Engineer: Which surface does the nanobody cover on this cystatin domain-containing protein from Mirini?

The target sequence is MFRFFVLAFALVAATNAINLDAIKPIAGGLMKGTVAQEKLQSVLAQANSDEKVKSIDNVKMQVVAGIRFIVDFTTQEDKQCTAIWVDAPWKNPKIQNVSVSCK

The starting nanobody is QVQLVESGGGLVQAGGSLRLSCAASGRTSSILMVGWFRQAPGKEREFVAAIIWSSGSTYYADSVKGRFTISRDNAKNTVYLQMNSLKPEDTAVYYCAAAVLDPSGEMNGEFAYWGQGTQVTVSS

Backbone model:
Amino acid sequence: MFRFFVLAFALVAATNAINLDAIKPIAGGLMKGTVAQEKLQSVLAQANSDEKVKSIDNVKMQVVAGIRFIVDFTTQEDKQCTAIWVDAPWKNPKIQNVSVSCK
Amino acid sequence: QVQLVESGGGLVQAGGSLRLSCAASGRTSSILMVGWFRQAPGKEREFVAAIIWSSGSTYYADSVKGRFTISRDNAKNTVYLQMNSLKPEDTAVYYCAAAVLDPSGEMNGEFAYWGQGTQVTVSS
């Protein structure tokens, strides 16, 4: 793993390229992930959202000061929504900066 | 999978120091960050310190800032917690935990893998 993600990008000041390993994928880049539906539902509750999750459609994660989650999901009313938050265990509450938007 | 094993706990007098180690094995290339947590009897588990694997950035609970230092040894896949100026209230079981790049399923926080803990006892 660490695969390809970041191993290399610091190394590549040069031209070749690399590419497709280091640049985005590593620390600080977006990565595919997963999240439990129950966890997403609790994040929505913290944000005072009444939306009920039907399915999780896409999950991206990013290392920041914590782990940022960017989660596309479909509600029981078939709305397309995105929730974004940061999980920062040194903070209270540890779920920070929740944003929920639906089309 | 990542496996984590803590060591270095023990009995120490107030004002003393200990260094805990957390040795990681398995798919260690997937680690995003490692954290230390502690749990005293009758209390909830609390965050102590964390280090972001790629950048080396560190974060601390307010109760330990200036006394504890988290660090890592890239060559050994080991994370350390140097604990100085220990107080009786630091008495707890200390756990290391890892958040990994592709966590599966259960998202009770980013820390999906946990060690079994090491006891630290600070006597007055």

Analyst: A largely hydrophobic patch of strands and loops. Numbering sequentially along each chain, rather than by an antibody scheme, the binder's Leu32 meets target Met31 and Val63, its Met33 meets Ile67, and its Phe47, Ala50 and Tyr59 gather around Trp90. All structures and binding changes here are computed, not measured in a lab.

Engineer: Could V100A/P103S/M107V cost the binder some of its grip?

Analyst: No, the predicted grip tightens, and this becomes the parent sequence. In CDR3, Met107 only grazed target Thr34 and Val35. In a shifted pose, Val107 nestles against target Met31 and Met61 and forms backbone hydrogen bonds with Lys32 and Thr34. Valine favors an extended backbone, which may help. Positions 100 and 103 make no lasting contact before or after, but the trial cannot apportion credit.

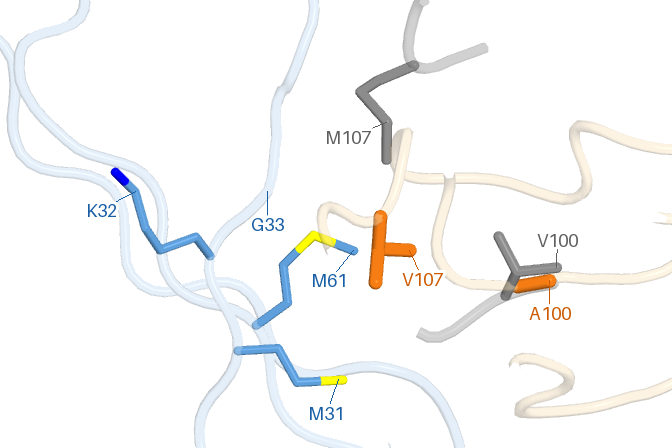
M107V and V100A near target Met31, Lys32 and Met61, with old side chains gray, new ones orange and target residues blue. Here and below, any dashes link polar atoms that lie close in one sampled model; the text goes by what most predictions agree on, which may be fewer bonds.

Engineer: Before I put M33I/V107I/N108T on the order sheet, does it hurt binding?

Analyst: No, it's predicted to be essentially neutral, so the parent stays. CDR1's Ile33 keeps target Ile67 but loses Trp90. The binder's Ile107 retains the backbone bonds and target Met61 but loses Met31, while its Thr108 gives up asparagine's hydrogen bond to Thr34. These contacts seem dispensable here.

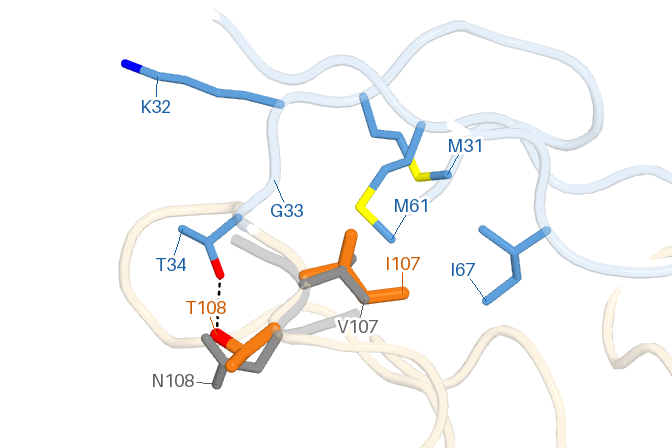
V107I and N108T beside target Met31, Thr34 and Met61.

Engineer: In which direction does Y59W/L101R/G105R push binding?

Analyst: Sharply downward in the prediction, with no reliable pose. CDR2's Tyr59 lay against target Ala65 and Trp90, and CDR3's Leu101 against Pro25, while its Gly105 skimmed Ile23 and Lys32. A larger ring and long, charged arginines may fit these mostly nonpolar spots poorly.

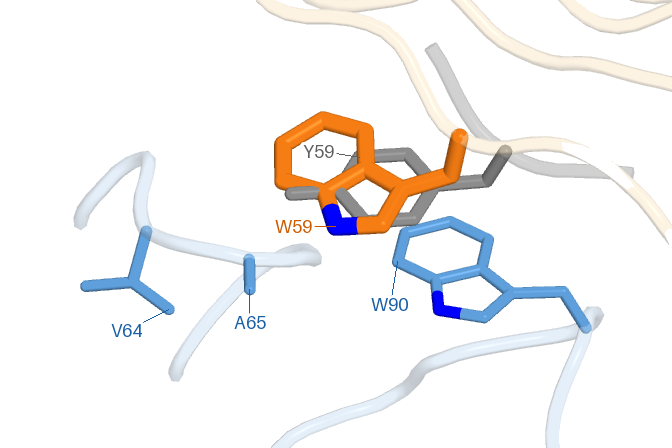
Y59W beside target Val64, Ala65 and Trp90.

Engineer: How would you characterise the impact of S54M/L101W/G109F on the bound state?

Analyst: The modelled complex is strongly destabilised, and its geometry is uncertain. The binder's Ser54 brushed target Ala27, its Leu101 met Pro25, and its Gly109 lay close to Thr34, Met61 and Phe69. Every substitution adds bulk, so crowding is plausible.

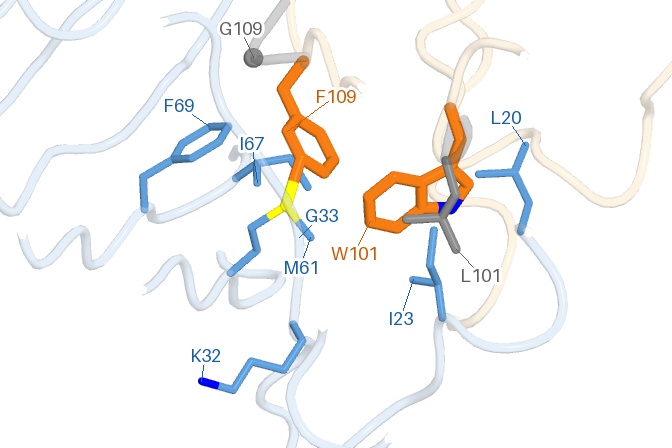
L101W and G109F near target Ile23, Met61 and Phe69.

Engineer: Could L32F/Y59I/A99L loosen the grip?

Analyst: Yes, the predicted grip loosens greatly, leaving no dependable placement. The binder's Leu32 fitted among target Pro25, Met31 and Val63, where a rigid ring may not. Isoleucine removes binder Tyr59's aromatic face from target Trp90, and leucine enlarges binder Ala99 beside Ile67. Any of these could be responsible.

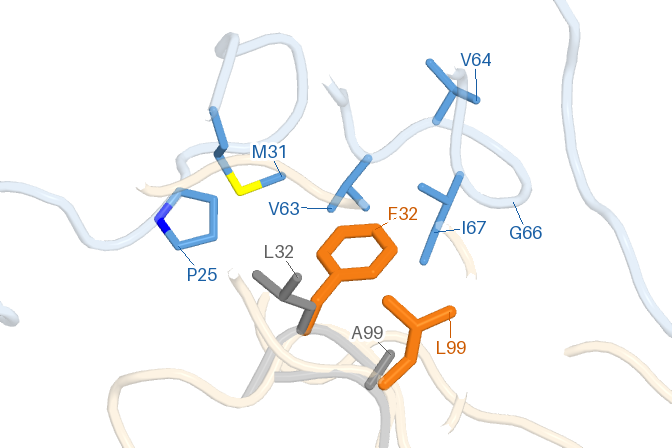
L32F and A99L near target Met31, Val63 and Ile67.

Engineer: Before I order L101A, does it hurt binding?

Analyst: Yes, predicted binding suffers, and the pose becomes uncertain. Alanine probably cannot replace the hydrophobic contact that the binder's Leu101 makes with target Pro25 in this parent.

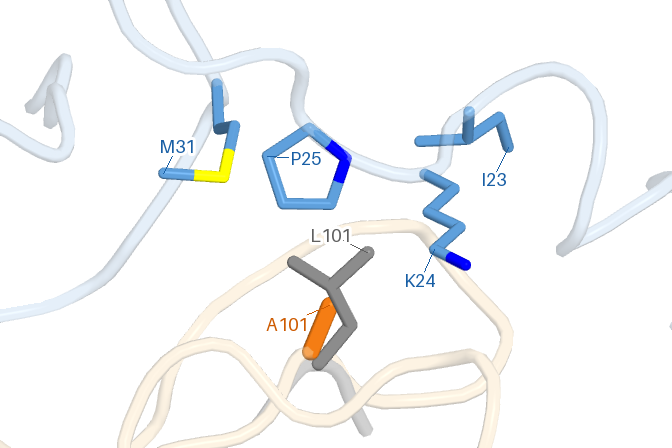
L101A near target Ile23, Lys24 and Pro25.

Engineer: Which way does L32V/S54N/Y59G move binding?

Analyst: Far downward, by prediction, without a settled pose. Valine shortens the binder's reach toward target Met31 and Val63, and glycine removes the ring beside Trp90. Lost packing is a likely cause, though the asparagine near target Ala27 could contribute.

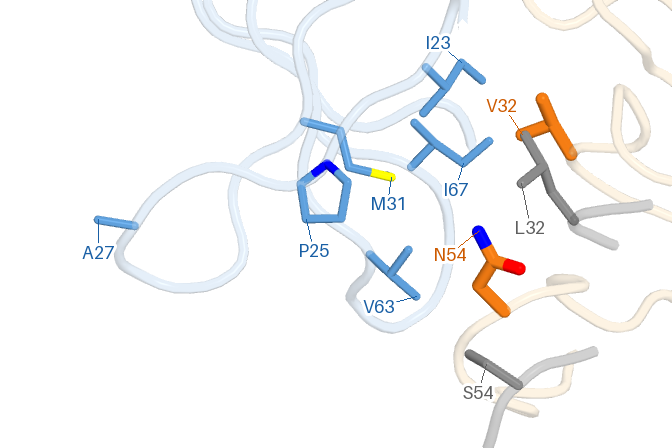
L32V and S54N near target Ala27, Met31 and Val63.

Engineer: What does S29N/L101F/G109I do to the bound state?

Analyst: It is predicted to be heavily destabilised, too much to read new contacts. CDR1's Ser29 hydrogen-bonded to target Asp21, a geometry asparagine may not reproduce. The other substitutions put a ring by target Pro25 and a branched side chain by Met61 and Phe69, where space may be short.

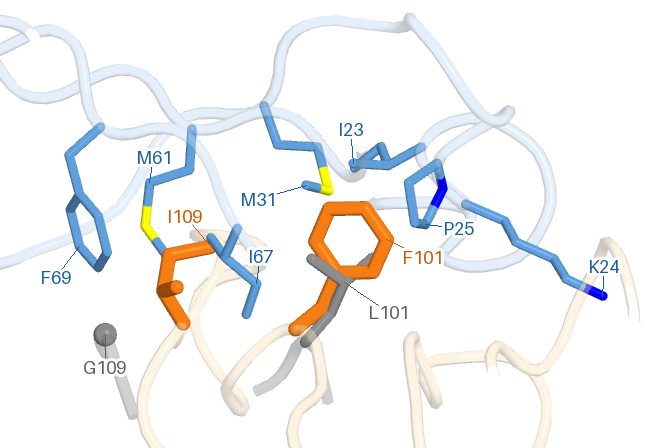
L101F and G109I near target Pro25, Met61 and Phe69.

Engineer: Could I52W weaken the binder's hold?

Analyst: Yes, the modelled hold weakens drastically, and no trustworthy pose emerges. CDR2's Ile52 rested on target Val63. Tryptophan is also hydrophobic, so its size or shape is the likely problem.

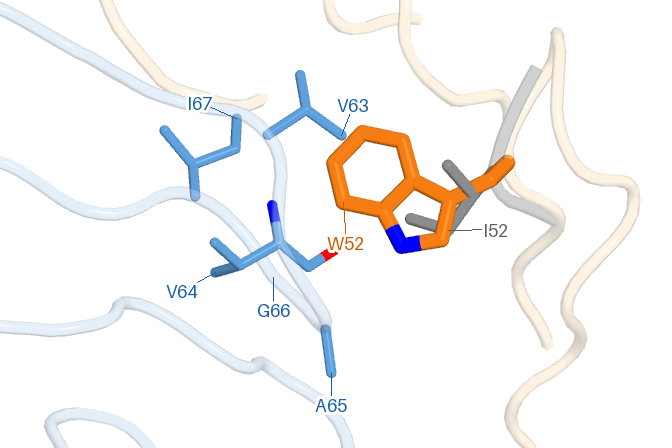
I52W beside target Val63, Val64 and Ala65.

Engineer: If I order M33S/S54T/G105L, does binding suffer?

Analyst: Yes, severely in the prediction, with the placement unresolved. The binder's Met33 spanned target Ile67 and Trp90, which small, polar serine would cover poorly. Threonine and leucine also add bulk near target Ala27 and Ile23 respectively, so the cause is unclear.

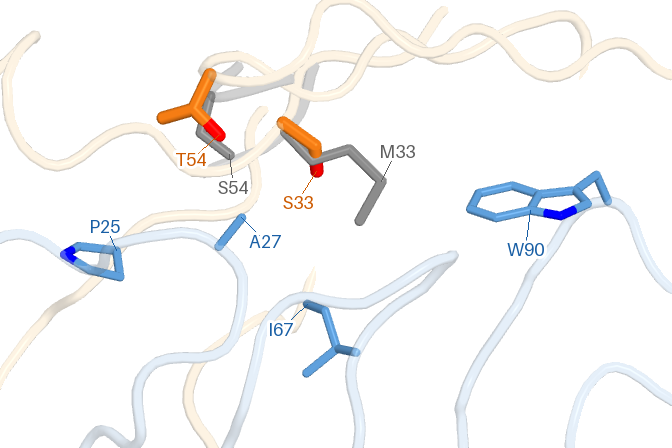
M33S and S54T near target Ala27, Ile67 and Trp90.

Engineer: Where does Y59R/L101F/G105D push binding?

Analyst: Steeply downward, as modelled, with no credible pose. Arginine replaces the binder's ring against target Trp90, phenylalanine enlarges the side chain at Pro25, and aspartate replaces a flexible glycine near Lys32. Any attraction to that lysine apparently fails to compensate.

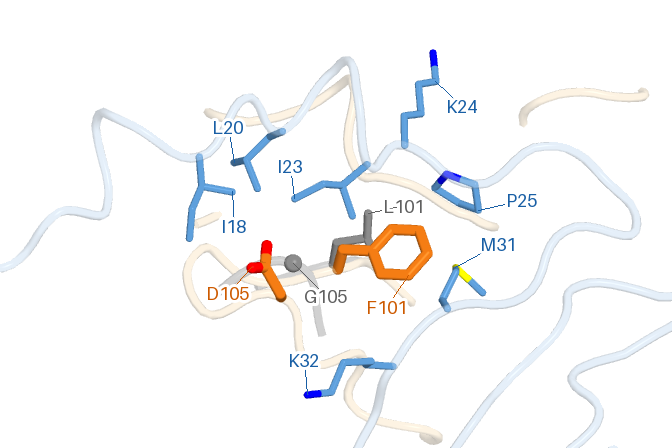
L101F and G105D near target Ile23, Pro25 and Lys32.

Engineer: How would you describe the effect of S103R on the bound state?

Analyst: Its predicted stability is essentially unaltered, so the parent stays. The binder's Ser103 had no lasting contact. Arginine there forms a salt bridge with target Asp21, as does binder Arg27. Exposed charge pairs may barely repay the water they displace.

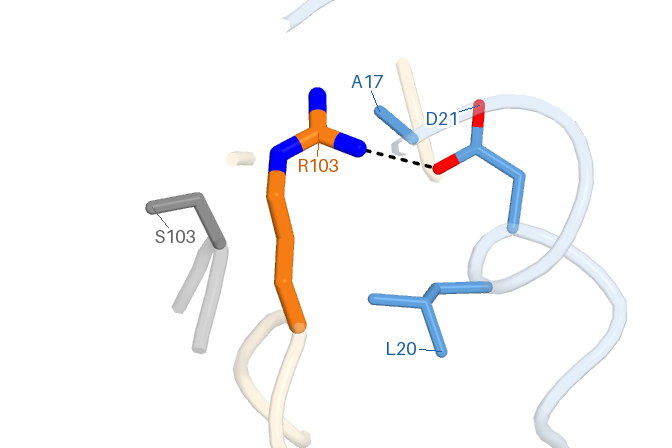
S103R near target Leu20 and Asp21.

Engineer: Could V107E cost some grip?

Analyst: Yes, a great deal of predicted grip, and the pose is no longer dependable. The binder's Val107 sat against target Met31 and Met61. Burying a carboxylate there would be costly and could disrupt the neighboring backbone bonds.

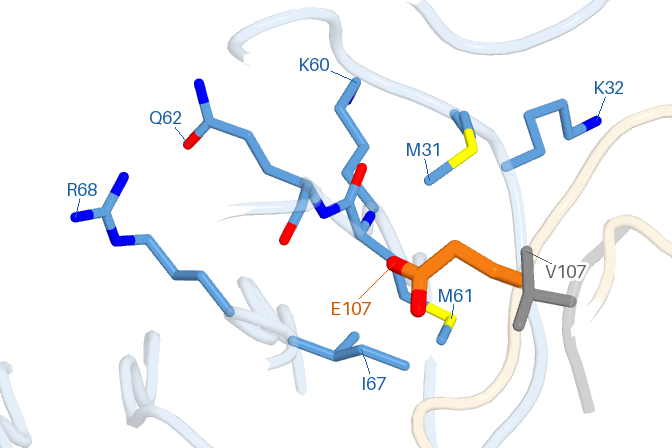
V107E near target Met31, Lys32 and Met61.

Engineer: Before A50R goes on the order sheet, does it hurt?

Analyst: Yes, computed binding suffers badly, with no convincing arrangement. CDR2's Ala50 lies directly against target Trp90, probably leaving no room for a long, charged side chain.

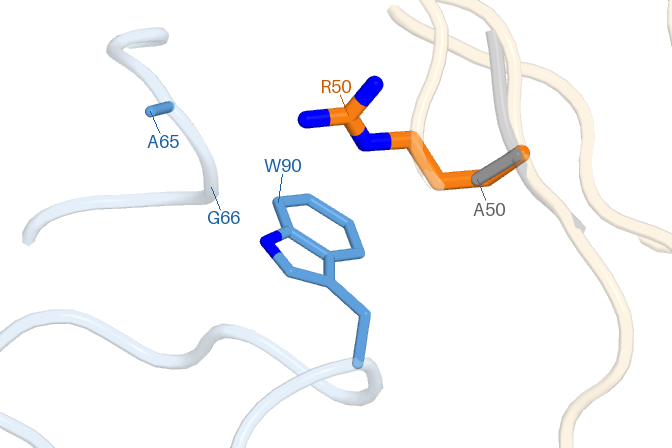
A50R beside target Ala65, Gly66 and Trp90.

Engineer: In which direction does M33I/A99W/E110G take binding?

Analyst: Upward in the prediction, making this the parent sequence. The pose shifts, and where the binder's Ala99 only grazed target Ile67, Trp99 spreads across Ile67, Phe69 and Asp87. Replacing binder Glu110 sacrifices a salt bridge with target Lys39 but removes a like charge near Asp87. Binder Ile33 again keeps Ile67 and loses Trp90. Broader packing and less repulsion could both help, though neither is isolated.

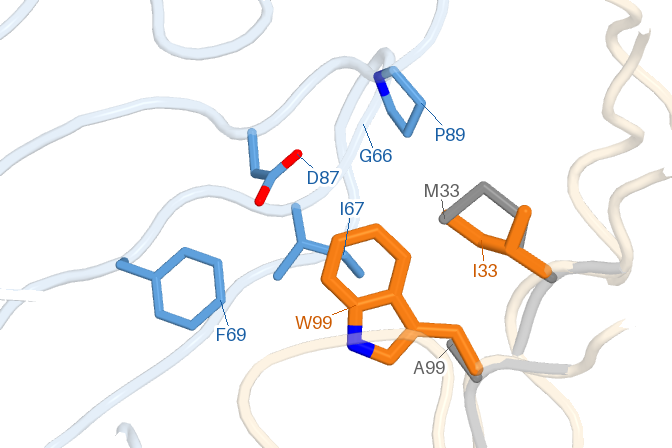
A99W and M33I near target Ile67, Phe69 and Asp87.

Engineer: What is the impact of F111L on the bound state?

Analyst: It is strongly destabilised in the model. CDR3's Phe111 only brushed target Pro89, and leucine makes no stable contact. Yet the pose moves: binder Tyr59 loses target Ala65, and binder Trp99 loses Phe69 and Asp87. The phenylalanine may brace the loop from within.

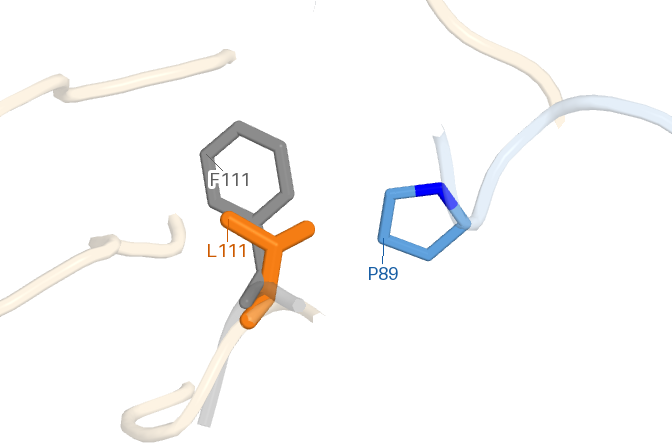
F111L near target Pro89.

Engineer: Could W53F/S54G/V107A relax the grip?

Analyst: Yes, the predicted grip loosens and the pose shifts. CDR2 positions 53 and 54 have no persistent contact either way. The binder's Ala107 still meets target Met31 and Met61 and bonds to Lys32's backbone, but loses the bond with Thr34. That may matter, though indirect CDR2 effects remain possible.

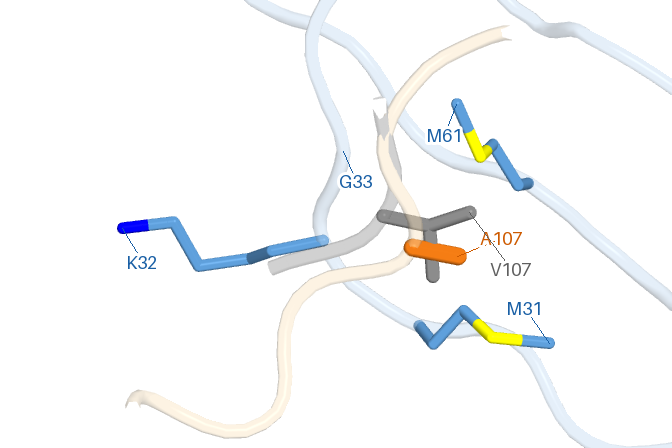
V107A beside target Met31, Lys32 and Met61.

Engineer: Before I order L101A on the current parent, does it hurt binding?

Analyst: No, it's predicted to help greatly, and it becomes the parent sequence. Here the binder's Leu101 leaned on target Lys24 rather than Pro25. Alanine only skims target Ala22 and Ile23, and the pose shifts. Removing bulk may let CDR3 settle along the target's loop. The same substitution hurt earlier, so its effect depends on the surrounding sequence.

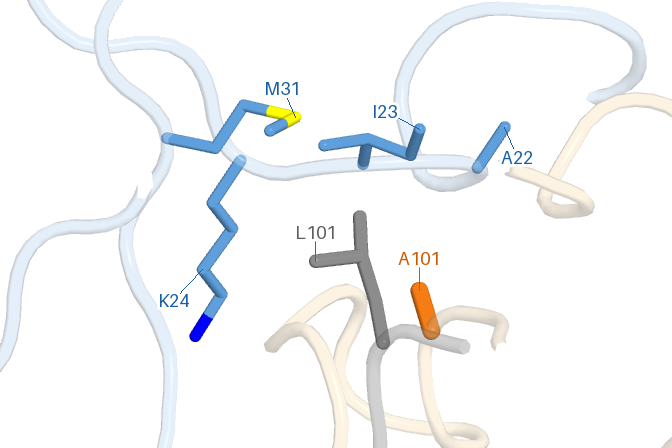
L101A near target Ala22, Ile23 and Lys24.

Engineer: Which way does R27K/A50G/S104N push binding?

Analyst: Nowhere much in the prediction, so the parent stays. The binder's Lys27 loses arginine's hydrogen bond to target Ala22's backbone and just reaches Asp21, while its Gly50 loses Trp90. Binder Asn104 keeps the backbone-mediated bond to target Lys24, and binder Leu32 gains Ile67, perhaps offsetting the losses.

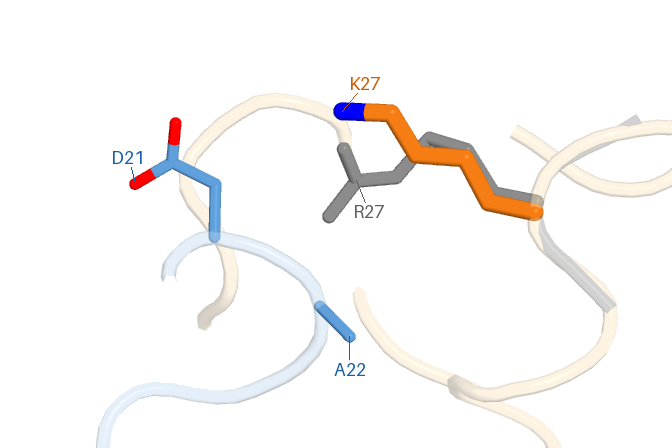
R27K beside target Asp21 and Ala22.

Engineer: Which design comes out best overall?

Analyst: The one combining V100A/P103S/M107V, M33I/A99W/E110G and L101A. It is predicted to bind far better than the start, with a confidently modelled interface.

Its sequence is QVQLVESGGGLVQAGGSLRLSCAASGRTSSILIVGWFRQAPGKEREFVAAIIWSSGSTYYADSVKGRFTISRDNAKNTVYLQMNSLKPEDTAVYYCAAWAADSSGEVNGGFAYWGQGTQVTVSS

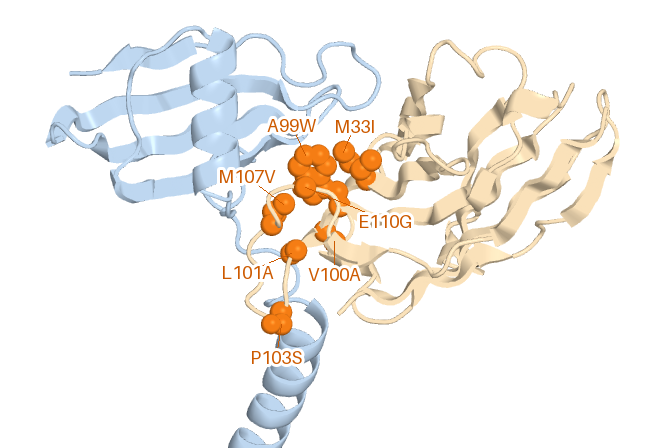
The final complex, with the target pale blue, the binder pale orange and the substituted side chains as orange spheres.

Engineer: So what does this target want from a binder?

Analyst: The predictions favor a CDR3 that pairs backbone to backbone with the target: binder Gly105 with Lys24, Val107 with Lys32 and Thr34, and Gly109 with Thr34. Binder Glu106 adds a salt bridge to target Lys24. Hydrophobic side chains complete the fit: valine or isoleucine at binder position 107 against target Met61, Trp99 over Ile67 and Phe69, Leu32 against Met31 and Val63, and Ile33 against Ile67. Around target Trp90, they favor the binder's aromatic Phe47 and Tyr59 with a small residue at 50.

They also favor keeping binder Phe111, and alanine at 101 once M33I/A99W/E110G is present. They disfavor glutamate at binder position 107, arginine at 50 and tryptophan at 52. Replacing binder Tyr59, Gly105 or Gly109 looks risky, although those substitutions only appear in combinations.